# Design review: an antibody Fv against a lactoylglutathione lyase family enzyme

Target sequence: MAMRRSFPTVLSDRLPETRDFYVDLLGFEVAFDSDWYVALRRSDRDAEHELALWAVGHELVPPPYRADPGGVILTFLVDDVDAVHAEARRLRIPVVAPPRDLFHGRRQMLVTDPNGMLVEVSSPSTPSPAFAAEIRRRGRAPETTG

Starting Fv: VH: QVQLQESGPGLVKPSETLSLTCTVSGFSITPYAIHWVRQAPGKGLEWLGVIDGEGISYYNTPFTSRLTISVDTSKNQFSLKLSSVTAADTAVYYCARQSFSRLDHWGQGTLVTVSS VL: EIVLTQSPDFQSVTPKEKVTITCRASQSLQMKFHWYQQKPDQSPKLLIKHIFELMSGIPSRFSGSGSGTDFTLTINSLEAEDAATYYCQQPQSDVWTFGQGTKLEIK

Here is the predicted structure of the unmutated complex.
């Protein structure tokens, strides 16, 4: 059986603010909106991106799971994280960690959404010479096709 | 409760500096930004600029040489100064709080008349 | 700078009629496009955010639509209290702009 779609659902007691965060900062569009469920979609040339929001107190959420998010980072890979950072500043979105080049080849920014969900926005960067050398030394698997 | 209140002199002479204060309450000013918008009598809204609680500001292009927006966090106050005023600067001046890409709370506005 | 041009500038309207106000942007916009209402002698207030989404307490007779460069505010059955000036607004760059406004007056 093929997987048709996969997307996260964020639980929130502040749906309007959460929707606004993903729409304003990350360019999602509202595909469906109600008082308990929001479907967000972003279409780029060759990709569809989806995010859903549920009211955390809705009857469809079993009581033990009506909690703040934890143990998850939502990751968005973009062409230019510095442009997203400038927008976060204009939108007055708190920045946990500003964009910086990490040794493994990501230029990463960290923000939080209105629910405390940790959100990574990153773009490609050059890995450090030390990391690139370490990967070669640890023995790359032989190159394979497919 | 979020509140914004503009204050300042109602009459300013041509060529002098217009000075206004926006006093805010009901929210922490540090993560929020305040915008200044004016409205000449019978005319539309004109965006002047924005400043956040850390003092980072942007001004509308026609005003970059005359406009200064500032913040005093100890007083919960934002200030606007517009130099070298003319009759064209006669307007109701508003401060408004930014929420993401919108202005969700506005002050009542204060009329400033530029007249000899 | 992104210029927003509203149409009409002014309209004399009859209660219970449908009213349509348009806003055209000088370049394509995304979801960061909003409508404000300013009643006589009042401050503006946010009416519709993100093109379509009515703010809390705004009657369902108001609706927003559009995309790209062309946006519309509709009042399906005008009430006397809807006599106001309506502004579109965009915040896509460091400089925010408003449309010039559309004033509605009751006949």
């Amino acid at each position: 059986m093929a997987m048709r779609r996969s997307f996260p659902t964020v639980l929130s007691d502040r749906l309007p603010e959460t929707r606004d965060f993903y729409v304003d900062l990350l360019g999602f569009e509202v595909a469906f909106d109600s008082d308990w469920y929001v479907a967000l979609r972003r279409s780029d040339r060759d990709a569809e991106h989806e995010l859903a929001l549920w009211a955390v107190g809705h009857e469809l959420v079993p009581p033990p799971y009506r909690a703040d998010p934890g143990g998850v980072i939502l990751t968005f890979l973009v062409d230019d994280v510095d442009a997203v950072h400038a927008e976060a500043r204009r939108l007055r979105i708190p920045v946990v960690a500003p964009p910086r080049d990490l040794f493994h080849g990501r230029r990463q920014m960290l923000v939080t959404d209105p629910n405390g969900m940790l959100v990574e926005v990153s773009s490609p960067s050059t890995p450090s010479p030390a990391f690139a050398a370490e990967i070669r030394r640890r023995g790359r698997a032989p190159e394979t096709t497919g | 409760q979020v509140q914004l209140q503009e204050s300042g002199p109602g009459l300013v002479k041509p060529s002098e500096t217009l000075s206004l204060t926006c006093t805010v309450s009901g929210f922490s000013i540090t993560p929020y930004a305040i915008h200044w918008v004016r409205q000449a009598p019978g005319k539309g809204l004109e965006w002047l600029g924005v400043i956040d609680g850390e003092g980072i500001s942007y001004y509308n292009t026609p005003f970059t040489s005359r406009l200064t927006i500032s913040v005093d966090t100890s007083k919960n106050q934002f200030s606007l100064k517009l130099s070298s005023v003319t009759a064209a600067d006669t307007a109701v001046y508003y401060c408004a709080r930014q929420s993401f890409s919108r202005l969700d709370h506005w002050g009542q506005g204060t009329l400033v008349t530029v007249s000899s | 700078e992104i210029v927003l041009t509203q149409s009409p500038d002014f309209q004399s309207v009859t209660p219970k009629e449908k009213v349509t106000i348009t806003c055209r942007a000088s370049q394509s916009l995304q979801m960061k496009f909003h409508w404000y209402q300013q009643k006589p002698d009042q401050s503006p207030k946010l009416l519709i955010k993100h093109i379509f989404e009515l703010m809390s307490g705004i009657p369902s007779r108001f609706s927003g639509s559009g995309s790209g460069t062309d946006f519309t505010l509709t009042i399906n059955s005008l009430e006397a209290e809807d006599a106001a000036t309506y502004y579109c607004q965009q915040p896509q760059s460091d400089v925010w702009t408003f449309g010039q406004g559309t004033k509605l007056e009751i006949k």

The target was a bacterial catechol 2,3-dioxygenase-like enzyme of the lactoylglutathione lyase family. Its site comprised a largely acidic helix bearing Arg19, Asp20 and Asp24, neighbouring strand residues from Glu29 to Asp33, and an arginine-rich helix and loop from Glu87 to Pro94.

All structures and outcomes here were computed, and none was measured. Binder residues carry a VH or VL prefix, and unprefixed residues belong to the target. Numbering is sequential along each chain. Each step was made from, and compared with, the parent sequence, meaning the best design so far.

## The acidic helix and its surroundings

Step 1 combined VL K49N and VL H50K, and the variant was predicted to bind far worse than the parent sequence. VL Lys49 had formed a salt bridge with Asp20, while VL His50 had hydrogen-bonded to Asp20 and Asp24. The variant could not be placed reliably, so disruption of that network was only a likely explanation.

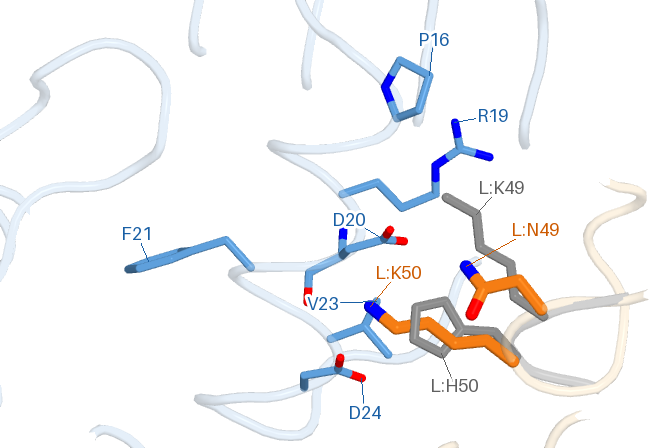
VL K49N and H50K on the parent pose near Asp20 and Asp24, with old side chains gray, new ones orange and target residues blue. Here and below, any dashes link polar atoms that lie close in one sampled model; the text counts only contacts that most of the models share.

After VH F100W and VH R102K in step 2, the modelled hold was far looser. VH Phe100 had rested against Asp20, Phe21, Leu91 and Ile93, and VH Arg102 had paired with Asp20 and Asp24. No dependable complex emerged. Tryptophan may have been too bulky, but neither substitution was tested alone.

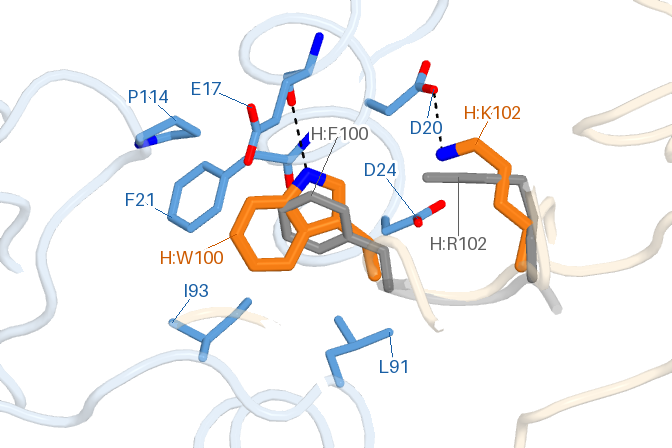
VH F100W and R102K with Asp20, Phe21, Asp24, Leu91 and Ile93.

Step 3 paired VH P31D with VL M31Q, and predicted binding was judged far worse. VH Pro31 had only grazed Arg92, whereas VL Met31 had lain against Val23 and Glu29. The new arrangement was uncertain, though losing either proline's rigidity or methionine's nonpolar packing could have mattered.

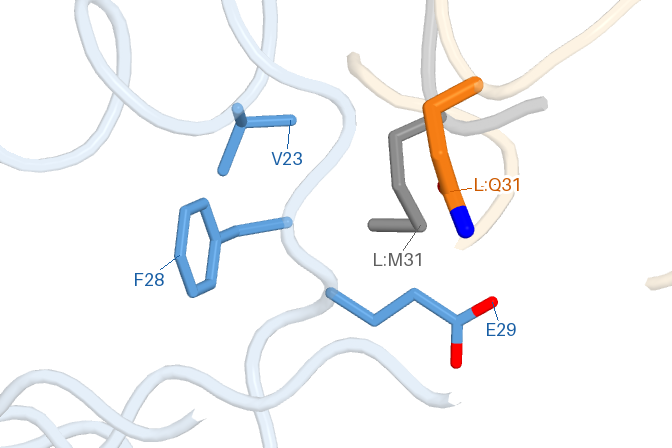
VL M31Q beside Val23, Phe28 and Glu29.

## Charge pairs across the site

With VH D52R and VL K32Y, step 4 was expected to hold the target far more weakly. VH Asp52 had formed a salt bridge with Arg92. VL Lys32 had formed another with Glu87 and hydrogen-bonded to the Asp24 backbone. The pose was unresolved, but both complementary charges were gone, and the new arginine might have repelled Arg92.

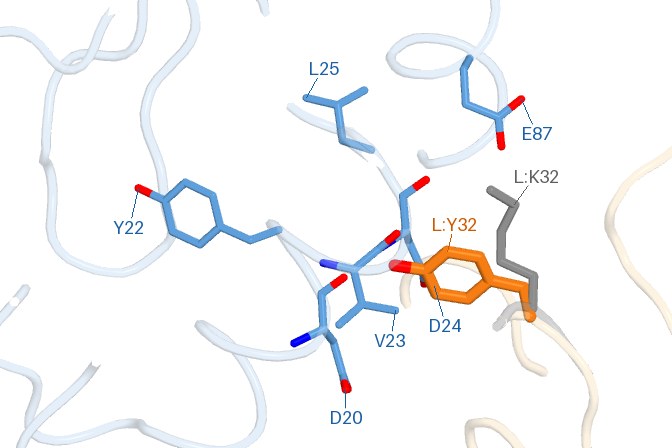
VL K32Y on the parent pose near Asp24 and Glu87.

Step 5, VL D94N alone, was predicted to bind far worse. VL Asp94 had made a salt bridge with Arg90, and the variant had no trustworthy placement. Because asparagine is similar in size but neutral, the charge probably mattered.

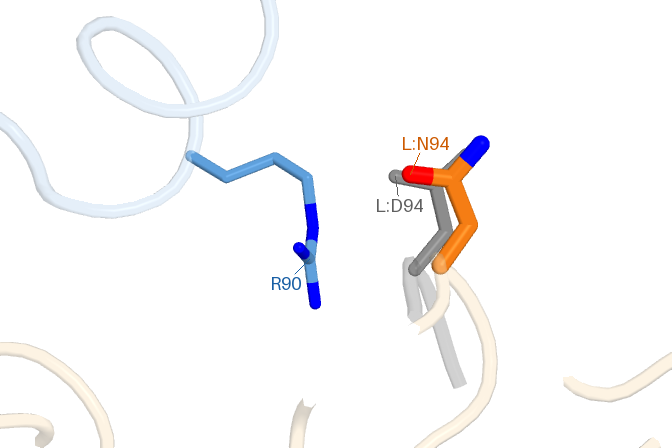
VL D94N beside Arg90.

After VH D52E and VL D94P in step 6, the computed grip was far looser. The two aspartates had paired with Arg92 and Arg90 respectively, and their replacements' contacts could not be established. Given step 5, losing the VL charge may have sufficed, leaving the longer VH glutamate's effect unknown.

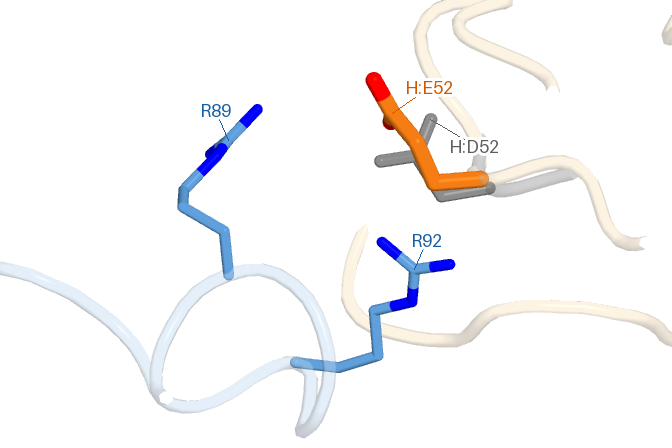
VH D52E on the parent pose near Arg89 and Arg92.

Step 7 introduced VH D52Q and VL E53F, and modelled binding was judged far worse. The substitutions removed the acidic partners of Arg92 and Arg19 respectively. With no reliable structure, the cost could not be assigned to either.

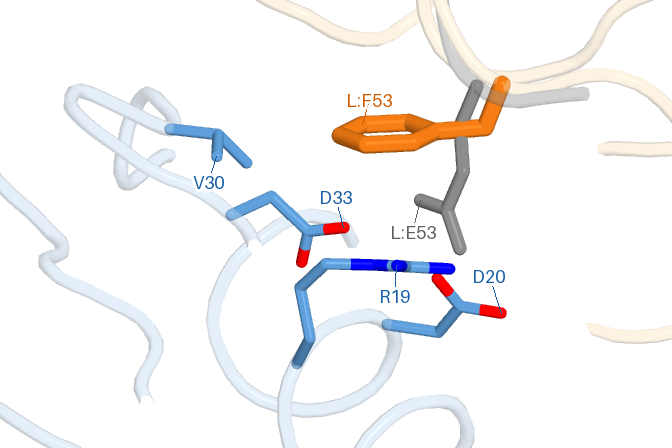
VL E53F among Arg19, Asp20, Val30 and Asp33.

## CDR-H3 and the neighbouring loops

With VH R102N in step 8, the target was expected to be held more tightly. VH Arg102 had made salt bridges with Asp20 and Asp24, whereas asparagine only brushed Asp20. VH Ser101, however, gained packing against Asp24. The smaller residue may have let the loop settle, although the contacts did not fully explain the gain. The substitution was carried forward.

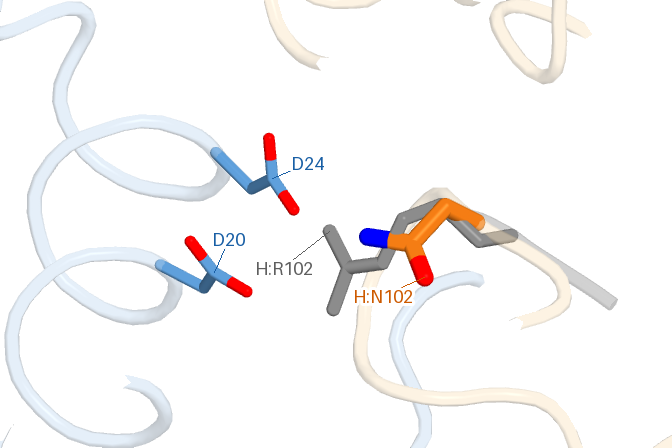
VH R102N beside Asp20 and Asp24.

According to the prediction, step 9, VH Y32P, bound worse than the new parent sequence. VH Tyr32 had made marginal contact with Glu17, and proline made no consistent contact. So small a loss explained little; proline may instead have distorted CDR-H1.

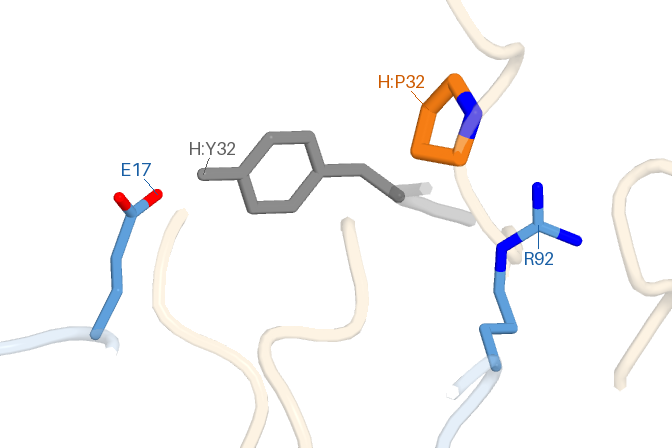
VH Y32P with Glu17 and Arg92.

After VL K32R in step 10, the predicted hold was far looser. VL Lys32 had linked the Asp24 backbone to Glu87, and the arginine variant had no convincing pose. Since the charge was preserved, the larger guanidinium group probably fitted poorly between the helices.

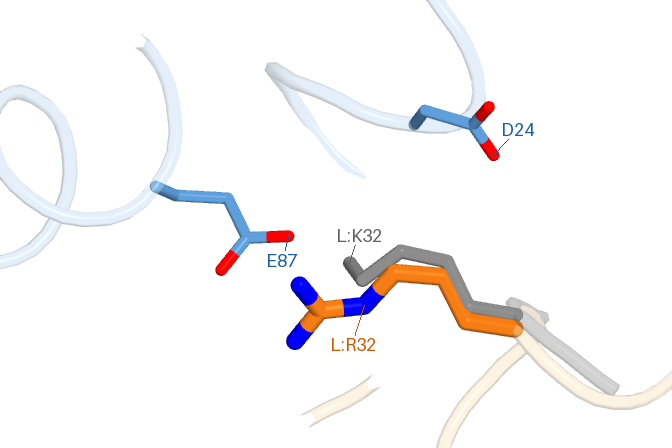
VL K32R on the parent pose with Asp24 and Glu87.

Step 11 combined VH A33W and VH S99E, and computed binding was judged far worse. VH Ala33 had sat against Arg92, while VH Ser99 had lacked a regular partner. The new contacts were uncertain. Tryptophan could have crowded Arg92, or glutamate could have been repelled by the acidic helix.

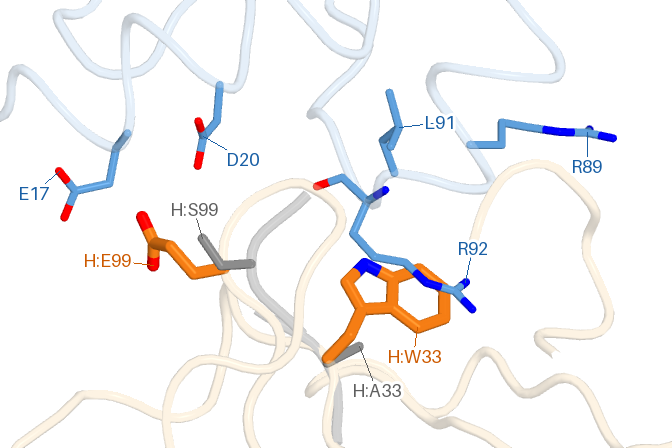
VH A33W and S99E on the parent pose near Glu17, Asp20 and Arg92.

## CDR-L3 and Arg90

With VL E53W and VL D94L, step 12 was expected to hold the target far more weakly. In the parent sequence, VL Glu53 had paired with Arg19 and VL Asp94 had leaned against Arg90. The variant could not be positioned with confidence, but removing the acid near Arg90 was again a plausible cause.

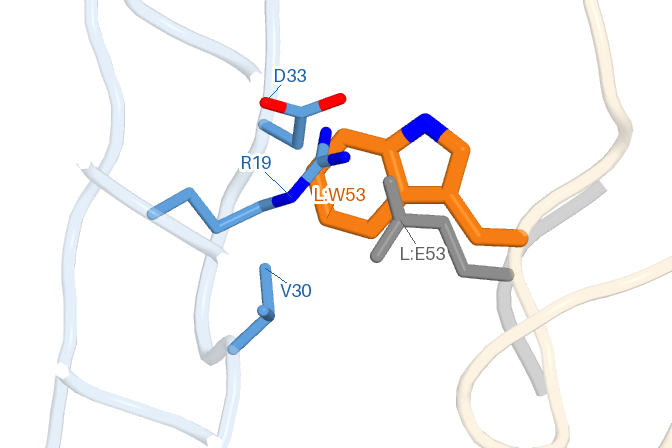
VL E53W near Arg19, Val30 and Asp33.

Step 13, VH N102Y with VL P91F, was predicted to bind better than the parent sequence. Where asparagine had scarcely reached Asp20, VH Tyr102 packed against it and formed a hydrogen bond. VL Pro91 had lacked a stable contact, but VL Phe91 lay against Arg90 and Leu91, whose aliphatic portions suit an aromatic ring. VL His50 also gained a hydrogen bond to Asp20, while VH Ser101 lost its packing against Asp24. Either substitution could have supplied the benefit, and both were kept.

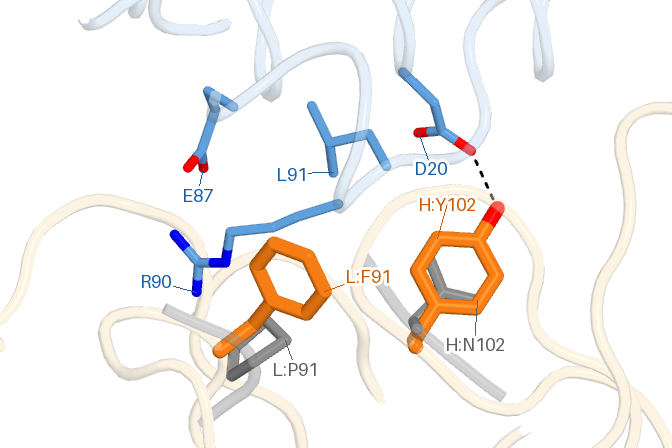
VL P91F and VH N102Y with Asp20, Arg90 and Leu91.

After VL F91G and VL D94T in step 14, the modelled hold was far looser. The ring's packing against Arg90 and Leu91 disappeared, and threonine offered Arg90 a glancing contact in place of a salt bridge. New backbone hydrogen bonds from VL Gly91 and VL Gln92 to Arg90 apparently did not compensate.

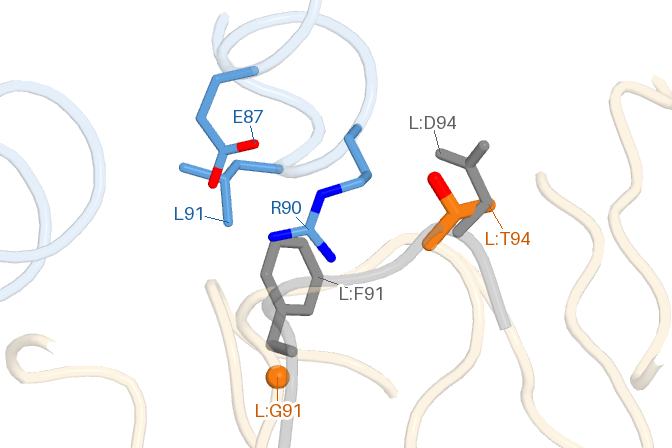
VL F91G and D94T beside Glu87, Arg90 and Leu91.

## Arg19, the strand and Arg89

Step 15 paired VH I56D with VL E53L, and predicted binding was judged better. VH Ile56 had made no lasting contact, whereas aspartate formed a salt bridge with Arg89. VL Glu53 had paired with Arg19 but sat near the like-charged Asp20. Leucine instead packed against Arg19, Val30 and Asp33, and VL Phe52 gained contact with Val30. The new charge pair, added packing and reduced repulsion may each have helped. Both substitutions were carried forward.

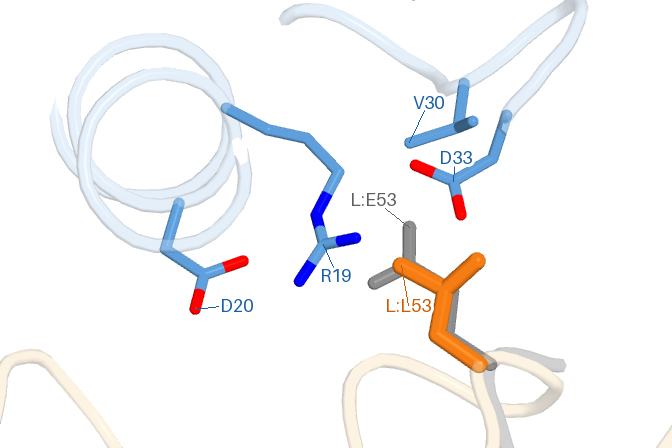
VL E53L with Arg19, Asp20, Val30 and Asp33.

With VL L53H in step 16, the target was expected to be held more weakly. Histidine still lay against Arg19 and hydrogen-bonded to Asp33, but both it and VL Phe52 lacked the earlier Val30 contact. VH Pro31 also lost its packing against Pro94. Nonpolar coverage of the strand seemed worth more than the hydrogen bond.

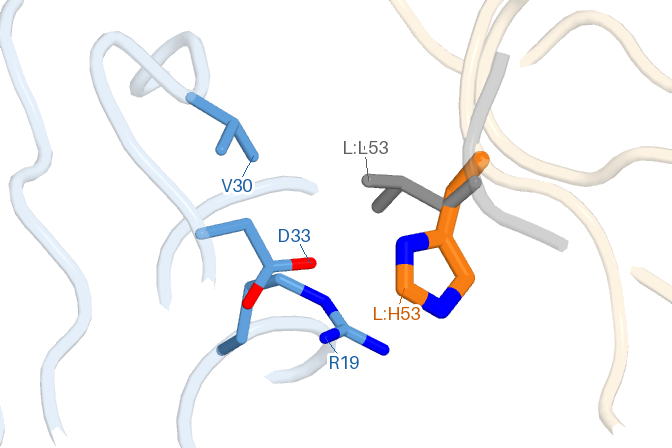
VL L53H beside Arg19, Val30 and Asp33.

Step 17, VH A33E with VL K49H, was predicted to bind far worse. VH Glu33 kept alanine's packing against Arg92 and added a salt bridge, while VL Phe91 and VL Ser93 gained backbone hydrogen bonds to Arg90. However, VL His49 only skimmed Arg19 and Asp20, giving up lysine's salt bridge to Asp20. The bridge from VH Asp56 to Arg89 also went, as did the packing of VH Pro31 against Pro94 and VL His50 against Asp24. These losses presumably outweighed the gains.

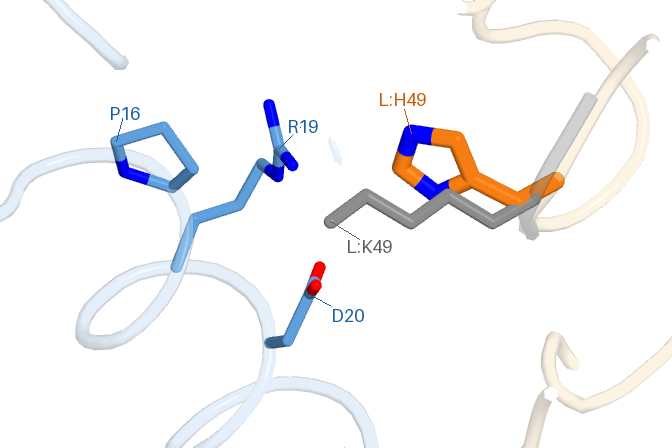
VL K49H near Pro16, Arg19 and Asp20.

## The whole interface

The best design came from step 15 and was predicted to bind far better than the start. It carried VH I56D, VH R102Y (by way of asparagine), VL E53L and VL P91F.

Final Fv: VH: QVQLQESGPGLVKPSETLSLTCTVSGFSITPYAIHWVRQAPGKGLEWLGVIDGEGDSYYNTPFTSRLTISVDTSKNQFSLKLSSVTAADTAVYYCARQSFSYLDHWGQGTLVTVSS VL: EIVLTQSPDFQSVTPKEKVTITCRASQSLQMKFHWYQQKPDQSPKLLIKHIFLLMSGIPSRFSGSGSGTDFTLTINSLEAEDAATYYCQQFQSDVWTFGQGTKLEIK

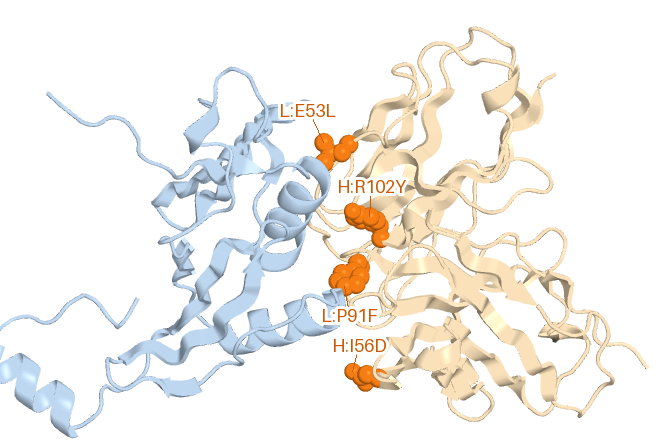
The final complex, with the target pale blue, the binder pale orange and side chains that differ from the start as orange spheres.

Along the acidic helix, the predictions favored hydrogen-bond donors and well-placed lysines: VL Lys32, VL Lys49, VL His50 and VH Ser101. VH position 102 did not need a positive charge, and a neutral polar residue served better. Opposite the arginine-rich segment they favored acids, with VH Asp56 facing Arg89, VL Asp94 facing Arg90 and VH Asp52 facing Arg92. Nonpolar packing came from VH Phe100 between the helices, VL Phe91 at Leu91, VL Met31 at Val23 and VL Leu53 on the strand.

Single substitutions argued against neutralizing VL Asp94, exchanging VL Lys32 for arginine, replacing VL Leu53 with histidine or putting proline at VH position 32. Tryptophan at VH position 33 or 100 and loss of VL Lys49 also appeared unfavorable in the predictions, although each was tested only alongside another substitution.